The starting design is a nanobody (VHH) that sits against helices, strands and loops of an ABC transporter ATP-binding protein from Actinomycetes, using both its CDR loops and its framework. All structures and binding effects described here are computed, and none comes from an experiment.

The target sequence, possibly a single domain: MPGKEPDRSKEPDRSKERIVSLAAPPPVLSARGQRKEYGTGEGLVRAVDGVDLDVGAGETVAITGPSGCGKSTLLHLLGGLDRPSGGEVRLNGRRIDDLGEKALARVRRTEVAYVFQSFHLLEELTAVENVELPALLAGRSPRSARRRALDLLDRLGLAGRARHLPSALSGGQRQRVAVARALSNEPLAVLADEPTGNLDSAATADVLRLFAELRDAGQTLVIVTHDPRVAAAADRAFSMRDGVLAGESGPAGPACGRLAGAEG

The starting nanobody: EVQLVESGGGVVQPGGSLRLSCAASGFTFSRAPMLWYRQAAGIERELIASISRDGGTSYVDSVKGRFTISRDNSENTMYLQMNSLRAEDTGLYYCAAVLGELYLMDFYWGQGTLVTVSS

This is the structural model for those sequences.
Amino acid sequence: MPGKEPDRSKEPDRSKERIVSLAAPPPVLSARGQRKEYGTGEGLVRAVDGVDLDVGAGETVAITGPSGCGKSTLLHLLGGLDRPSGGEVRLNGRRIDDLGEKALARVRRTEVAYVFQSFHLLEELTAVENVELPALLAGRSPRSARRRALDLLDRLGLAGRARHLPSALSGGQRQRVAVARALSNEPLAVLADEPTGNLDSAATADVLRLFAELRDAGQTLVIVTHDPRVAAAADRAFSMRDGVLAGESGPAGPACGRLAGAEG
Amino acid sequence: EVQLVESGGGVVQPGGSLRLSCAASGFTFSRAPMLWYRQAAGIERELIASISRDGGTSYVDSVKGRFTISRDNSENTMYLQMNSLRAEDTGLYYCAAVLGELYLMDFYWGQGTLVTVSS
């Protein structure tokens, strides 16, 4: 809102429009000028240093880059796990970076969902208990939450493992439980942080097939990864370096799935 | 260290009442959702009641109207008032706490308190 010159008489008409929108409807996820800073003065670190990104409905976007480049930080800003030092984030056109803590917690519970490298399953809970928990915390009845969780596990090939603790599941099975949990509240976007990083090659292939199925069903996905197989499977891929996005983003290009910034 | 200590279980006749308590320590109680689970012999454990950090409650149908969950944030204690008890309410009752935010959270149990409803 600030940053437009006040002496432009036509600027009020343009200030009602989104700064960048090439699609109708709006992107499911839109980030503008994202910045995250730690420290002050000479010790200032800009972990994310001016990132713009749009993610469309049903689109899979990959963000790659070296360790410490800011990709996980960016992912946490996009879903409201952390607040930006500057810029704005919009979810289905609604700004979320400036919400009060109660409203932001509601966004994190129901509108976005995360999948993590280490699964973050609760070891004390069975698979179905892990999957139903987001719905319970969002206020759904226990019966409704259990029914949804069983259906998700069945669709993900885990009906026979619903009563198993995570310790009785393979890494690939644990990740499928984590994906089921992420889908529990029907989020607008699923945000995955190195989702195959703890998996062997066979389990990685299985999780990538699962993500492709979610994409085909219309689920919006953003995946942070260093794995070129994951990046190659995305609709668009960006490289991130020193807190900024670089590399591939072809508005008219046919190079879907090409890794930006990667030279082989 | 997080601790949850249940008390108030015992033997009661059908139609009777018990009040369970869950004393909590080692975390900011007022910011945690709290839950009661029940496990009867040969049956999977079941979430029966929950109370949000803001005091909103939820129950399974089998206990709704008979059980009341409440919390006292000044005493770091959650309660379950159980009225009109039935034989099928017999089981081990656990309190539980969810700490942190979704996807970055931890789940803790107490050791349980036994409720026996016998004729």

Numbering runs sequentially along each chain rather than by an antibody scheme. In the binder's CDR3, Y103 lies against target A113, Y114, F116 and R181, while L102, M105 and F107 cover a hydrophobic patch of target L122, L125, L133, P134 and L137. Framework residues E44, R45 and D61 form salt bridges with target R163, E129 and R143, respectively. Each mutant is made from, and compared with, the best design so far, called the incumbent.

G100V, in CDR3, has a strongly positive predicted effect. Glycine makes no steady target contact, and valine only grazes target L137. Nearby, however, binder V98 gains contact with target L133 and binder L102 with target L81 and R108, while binder M105 leaves target L137. The benefit may therefore come from reshaping the loop. This mutant becomes the incumbent.

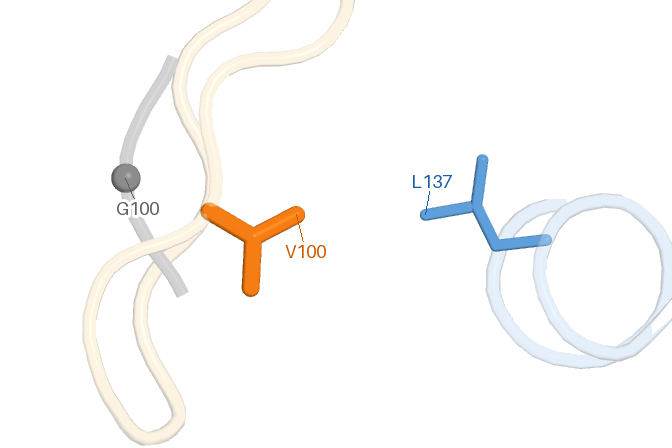
G100V beside target L137, with the old side chain in gray, the new one in orange and the target in blue. In every panel, a dashed line is a polar contact in that particular model; the discussion ignores those that don't recur across predictions.

For Y59V, in CDR2, the predicted effect is negative. Tyrosine and valine both make only glancing contact with target P142, so the contacts do not explain the loss. Y59 stays.

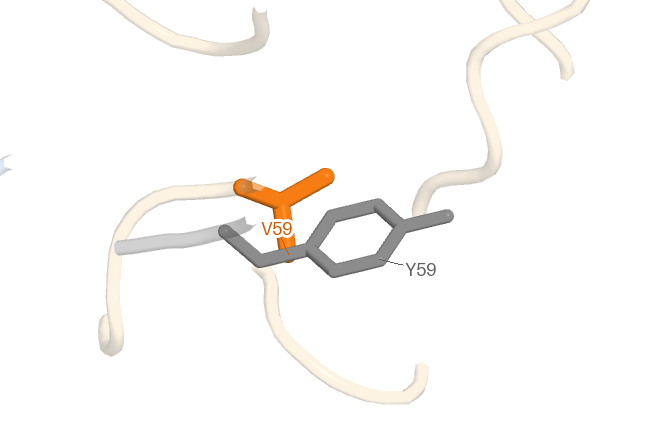
Y59V, with no target residue close enough to be drawn.

M105Q, in CDR3, is strongly negative in its predicted effect and is set aside. Methionine rests against target L133, whereas the mutant cannot be placed reliably on the target. A polar amide plausibly suits these hydrophobic surroundings less well than a thioether.

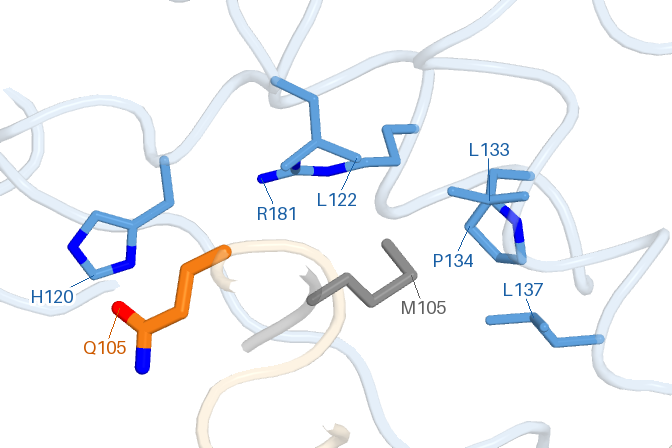
M105Q among target H120, L122, L133, P134, L137 and R181.

The CDR3 edit Y103L has a large negative predicted effect. In the incumbent, tyrosine nestles among target G79, L81, R108, V112, A113, Y114 and F116 and hydrogen-bonds to the G79 backbone. Leucine retains only L81, Y114 and F116, and binder L102 loses target R108. The smaller side chain appears to underfill the pocket, and tyrosine is kept.

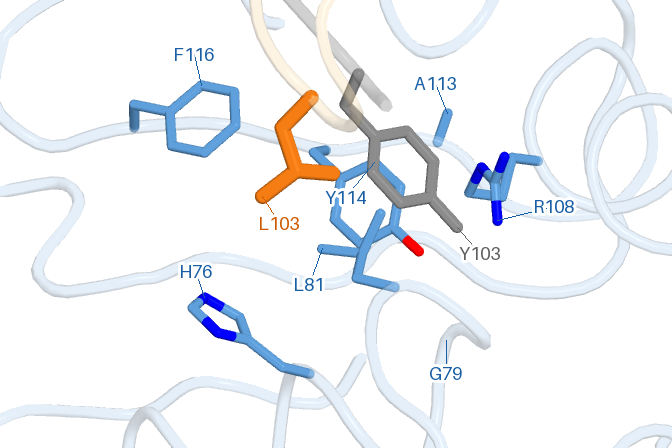
Y103L with target H76, G79, L81, R108, A113, Y114 and F116.

With L102T, next door in CDR3, the predicted effect is strongly negative, and the incumbent stands. Leucine lies against target L81 and R108, but threonine keeps only R108. Threonine branches at its beta carbon, close to the backbone, which may restrict the shapes the loop can take.

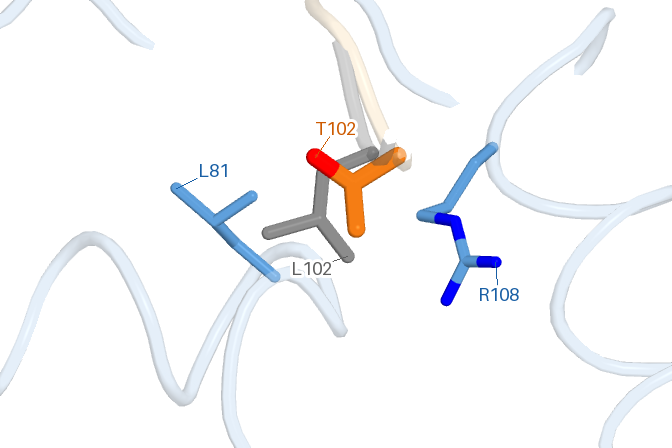
L102T next to target L81 and R108.

Y103S produces a strongly negative predicted effect and is dropped. Serine loses tyrosine's hydrogen bond to target G79 and merely brushes L81, R108, Y114 and F116, while binder L102 again loses target R108. A hydroxyl on so short a side chain seems no substitute for a ring that spans the pocket.

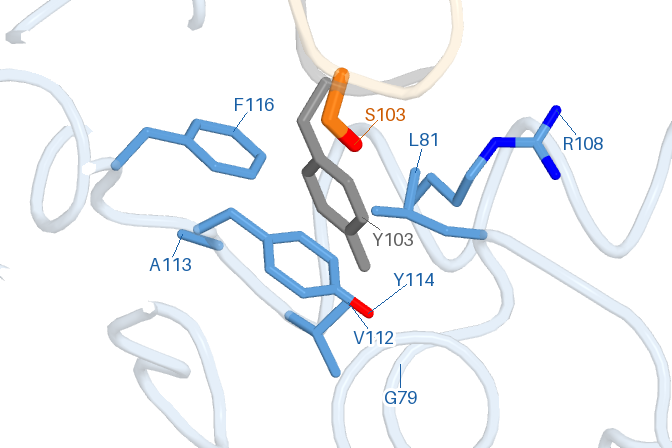
Y103S with target G79, L81, R108, V112, A113, Y114 and F116.

P33I, in CDR1, has an essentially neutral predicted effect. Isoleucine meets target L137 as proline does, exchanging one nonpolar contact for another. Elsewhere, binder M105 gains target L122, and the salt bridge from binder D61 to target R143 disappears. The edit is not carried forward.

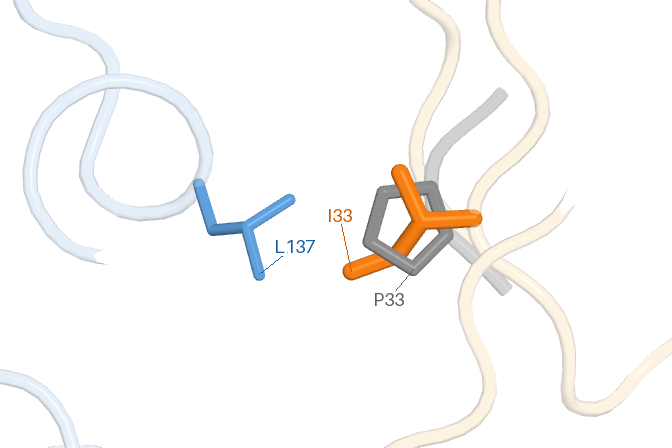
P33I beside target L137.

The predicted effect of L102V is strongly negative, so leucine stays. The mutant's placement is too uncertain to say what becomes of the contacts with target L81 and R108. Valine is nonpolar but shaped like threonine, which suggests that beta branching, more than polarity, is their shared difficulty.

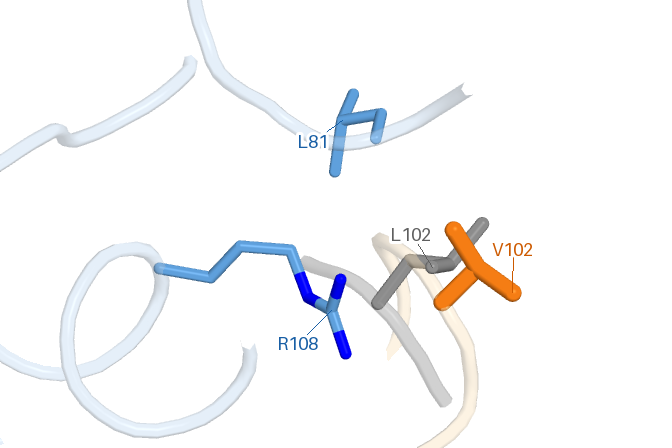
L102V alongside target L81 and R108.

Y59H gives a negative predicted effect and is not kept. Histidine, like tyrosine, only skims target P142. Neither this smaller ring nor valine stands in for tyrosine, for reasons the target contacts do not reveal.

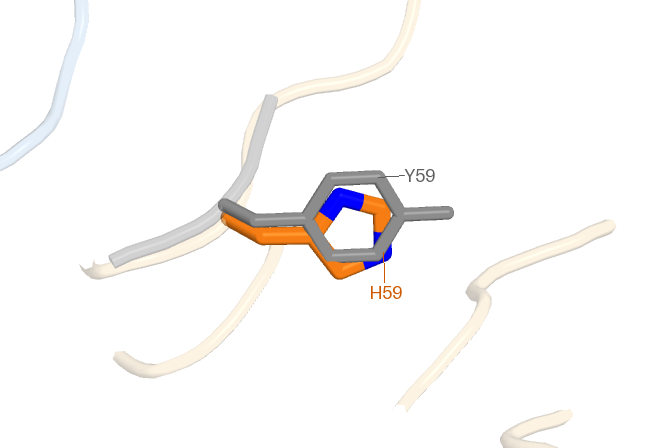
Y59H, with no target residue within drawing distance.

For M105V, the predicted effect is negative by a wide margin. No dependable model of the complex emerges, so the fate of methionine's contact with target L133 is unknown. Taken with glutamine, the result suggests that this position needs reach as well as hydrophobicity. M105 is retained.

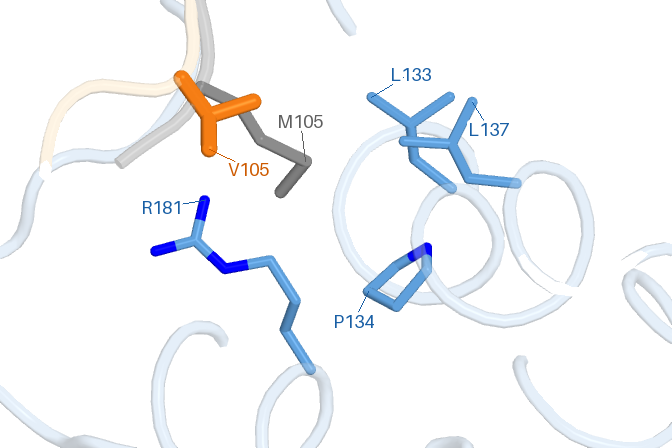
M105V laid onto the incumbent's pose, with target L133, P134, L137 and R181.

L102G has a positive predicted effect and joins G100V in the new incumbent. Leucine's contacts with target L81 and R108 dwindle to a faint touch, so added packing cannot account for the gain. Glycine may let the backbone turn more easily beside binder Y103, a reading consistent with the poor showing of threonine and valine.

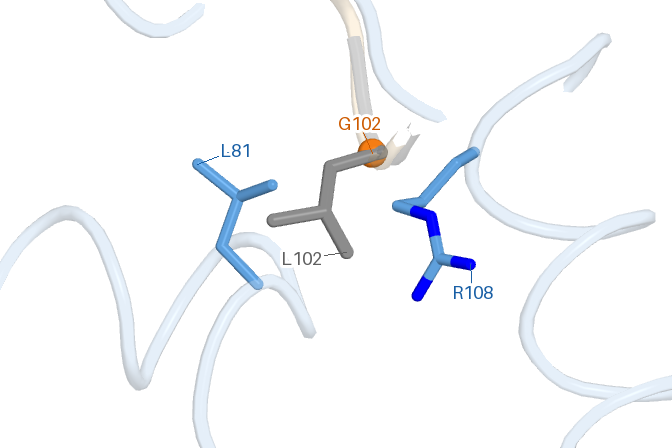
L102G near target L81 and R108.

G102Q carries a negative predicted effect. Where glycine hardly meets the target, glutamine lies against L81 and R108 and hydrogen-bonds to the L81 backbone. These additions apparently fail to repay the cost of lost backbone freedom or of shielding an amide from water. Glycine remains.

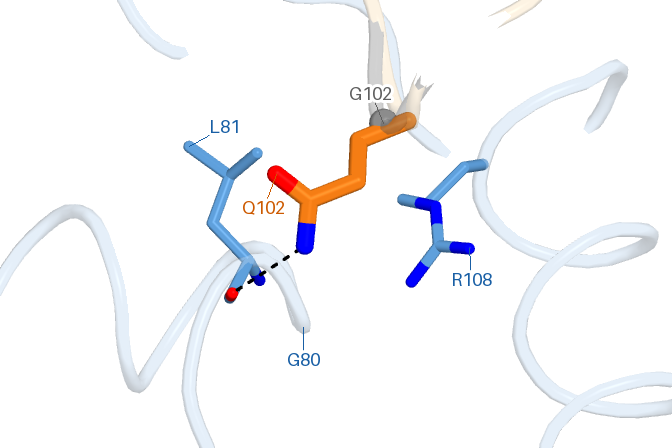
G102Q with target G80, L81 and R108.

With V100I, the predicted effect is about neutral. Isoleucine, like valine, sits at the fringe of target L137, and its extra carbon finds no new partner. The incumbent keeps valine.

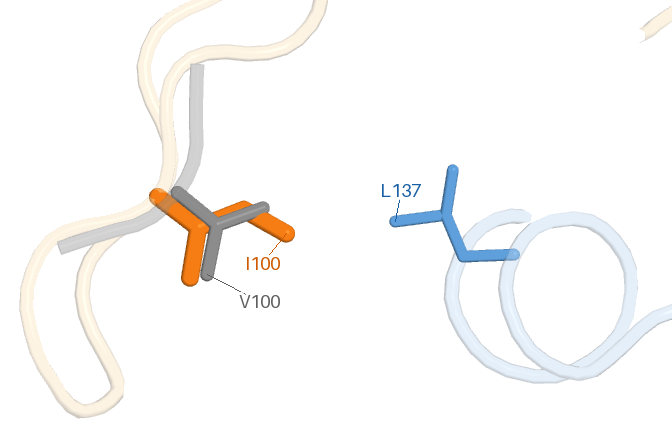
V100I next to target L137.

F107Y, in CDR3, brings a large negative predicted effect. Tyrosine keeps phenylalanine's contacts with target L122 and L125 and adds L133, but a hydrogen bond from binder S58 to the backbone of target R140 is lost. That loss may contribute, as may the cost of placing a hydroxyl among leucines. F107 stays.

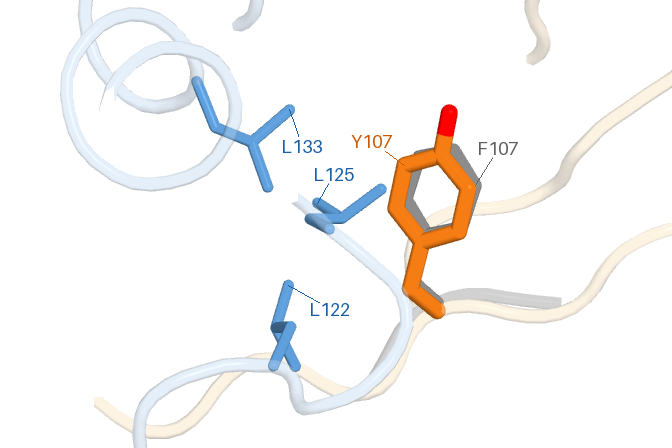
F107Y among target L122, L125 and L133.

Y103F has little predicted effect either way. Phenylalanine gives up the hydrogen bond to target G79 yet touches the same pocket residues as tyrosine. Set beside the leucine and serine mutants, this implies that the aromatic ring matters much more than the hydroxyl. The incumbent is unchanged.

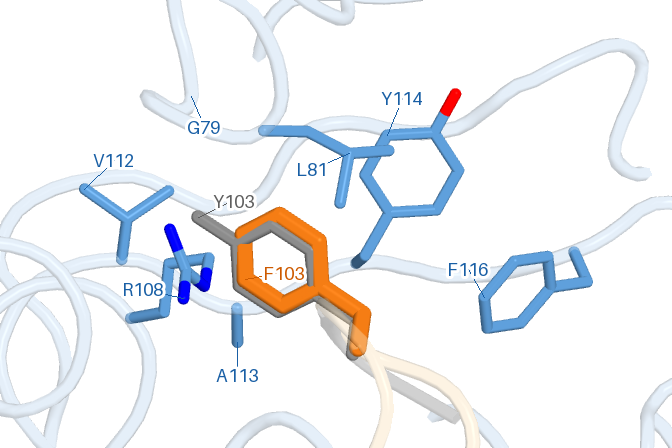
Y103F with target G79, L81, R108, V112, A113, Y114 and F116.

For P33M, the predicted effect is positive. Methionine keeps proline's contact with target L137 and extends to L136. Binder V100 and M105 also settle against target L137, although binder S58 loses its hydrogen bond to target R140. A long, flexible side chain seems to cover this patch in a way that proline and isoleucine do not. The edit is carried forward.

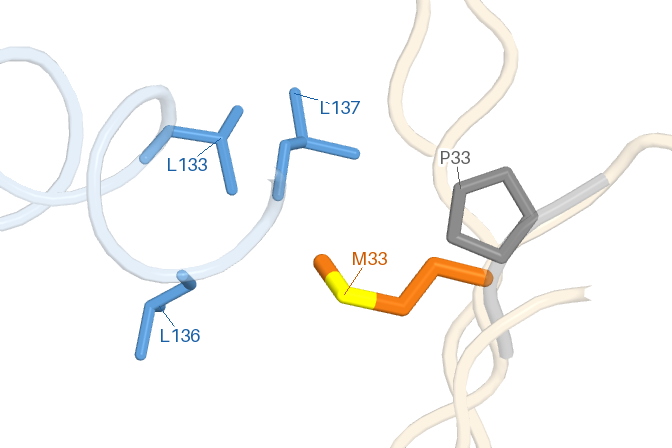
P33M beside target L133, L136 and L137.

The best design of the series is P33M+G100V+L102G. Its interface is modelled with confidence, and relative to the start the combined predicted effect is strongly positive.

Its sequence: EVQLVESGGGVVQPGGSLRLSCAASGFTFSRAMMLWYRQAAGIERELIASISRDGGTSYVDSVKGRFTISRDNSENTMYLQMNSLRAEDTGLYYCAAVLVEGYLMDFYWGQGTLVTVSS

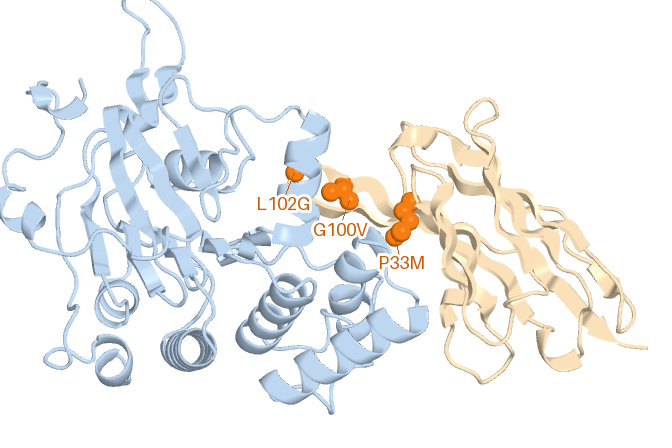
The whole final complex, with the target in pale blue, the binder in pale orange and the side chains that differ from the start as orange spheres.

Against this target, the predictions favor a binder that fills the pocket around target Y114 and F116 with an aromatic ring at position 103, either tyrosine or phenylalanine, and has glycine beside it at 102. They also favor nonpolar cover for the target's leucine-rich surface: methionine at binder positions 33 and 105, valine or isoleucine at 100, and phenylalanine at 107. Binder Y59 is preferred despite its scant contact, and the salt bridges of binder E44, R45 and D61 are present in the final model, though no mutant tests them directly.

The predictions disfavor smaller, nonaromatic residues at 103, beta branching at 102, a polar or short side chain at 105 and a hydroxyl at 107. Extra contacts alone are a poor guide, as glutamine at 102 and tyrosine at 107 show: a side chain appears to need both the right chemistry for its patch of target and a shape that its own loop can accommodate.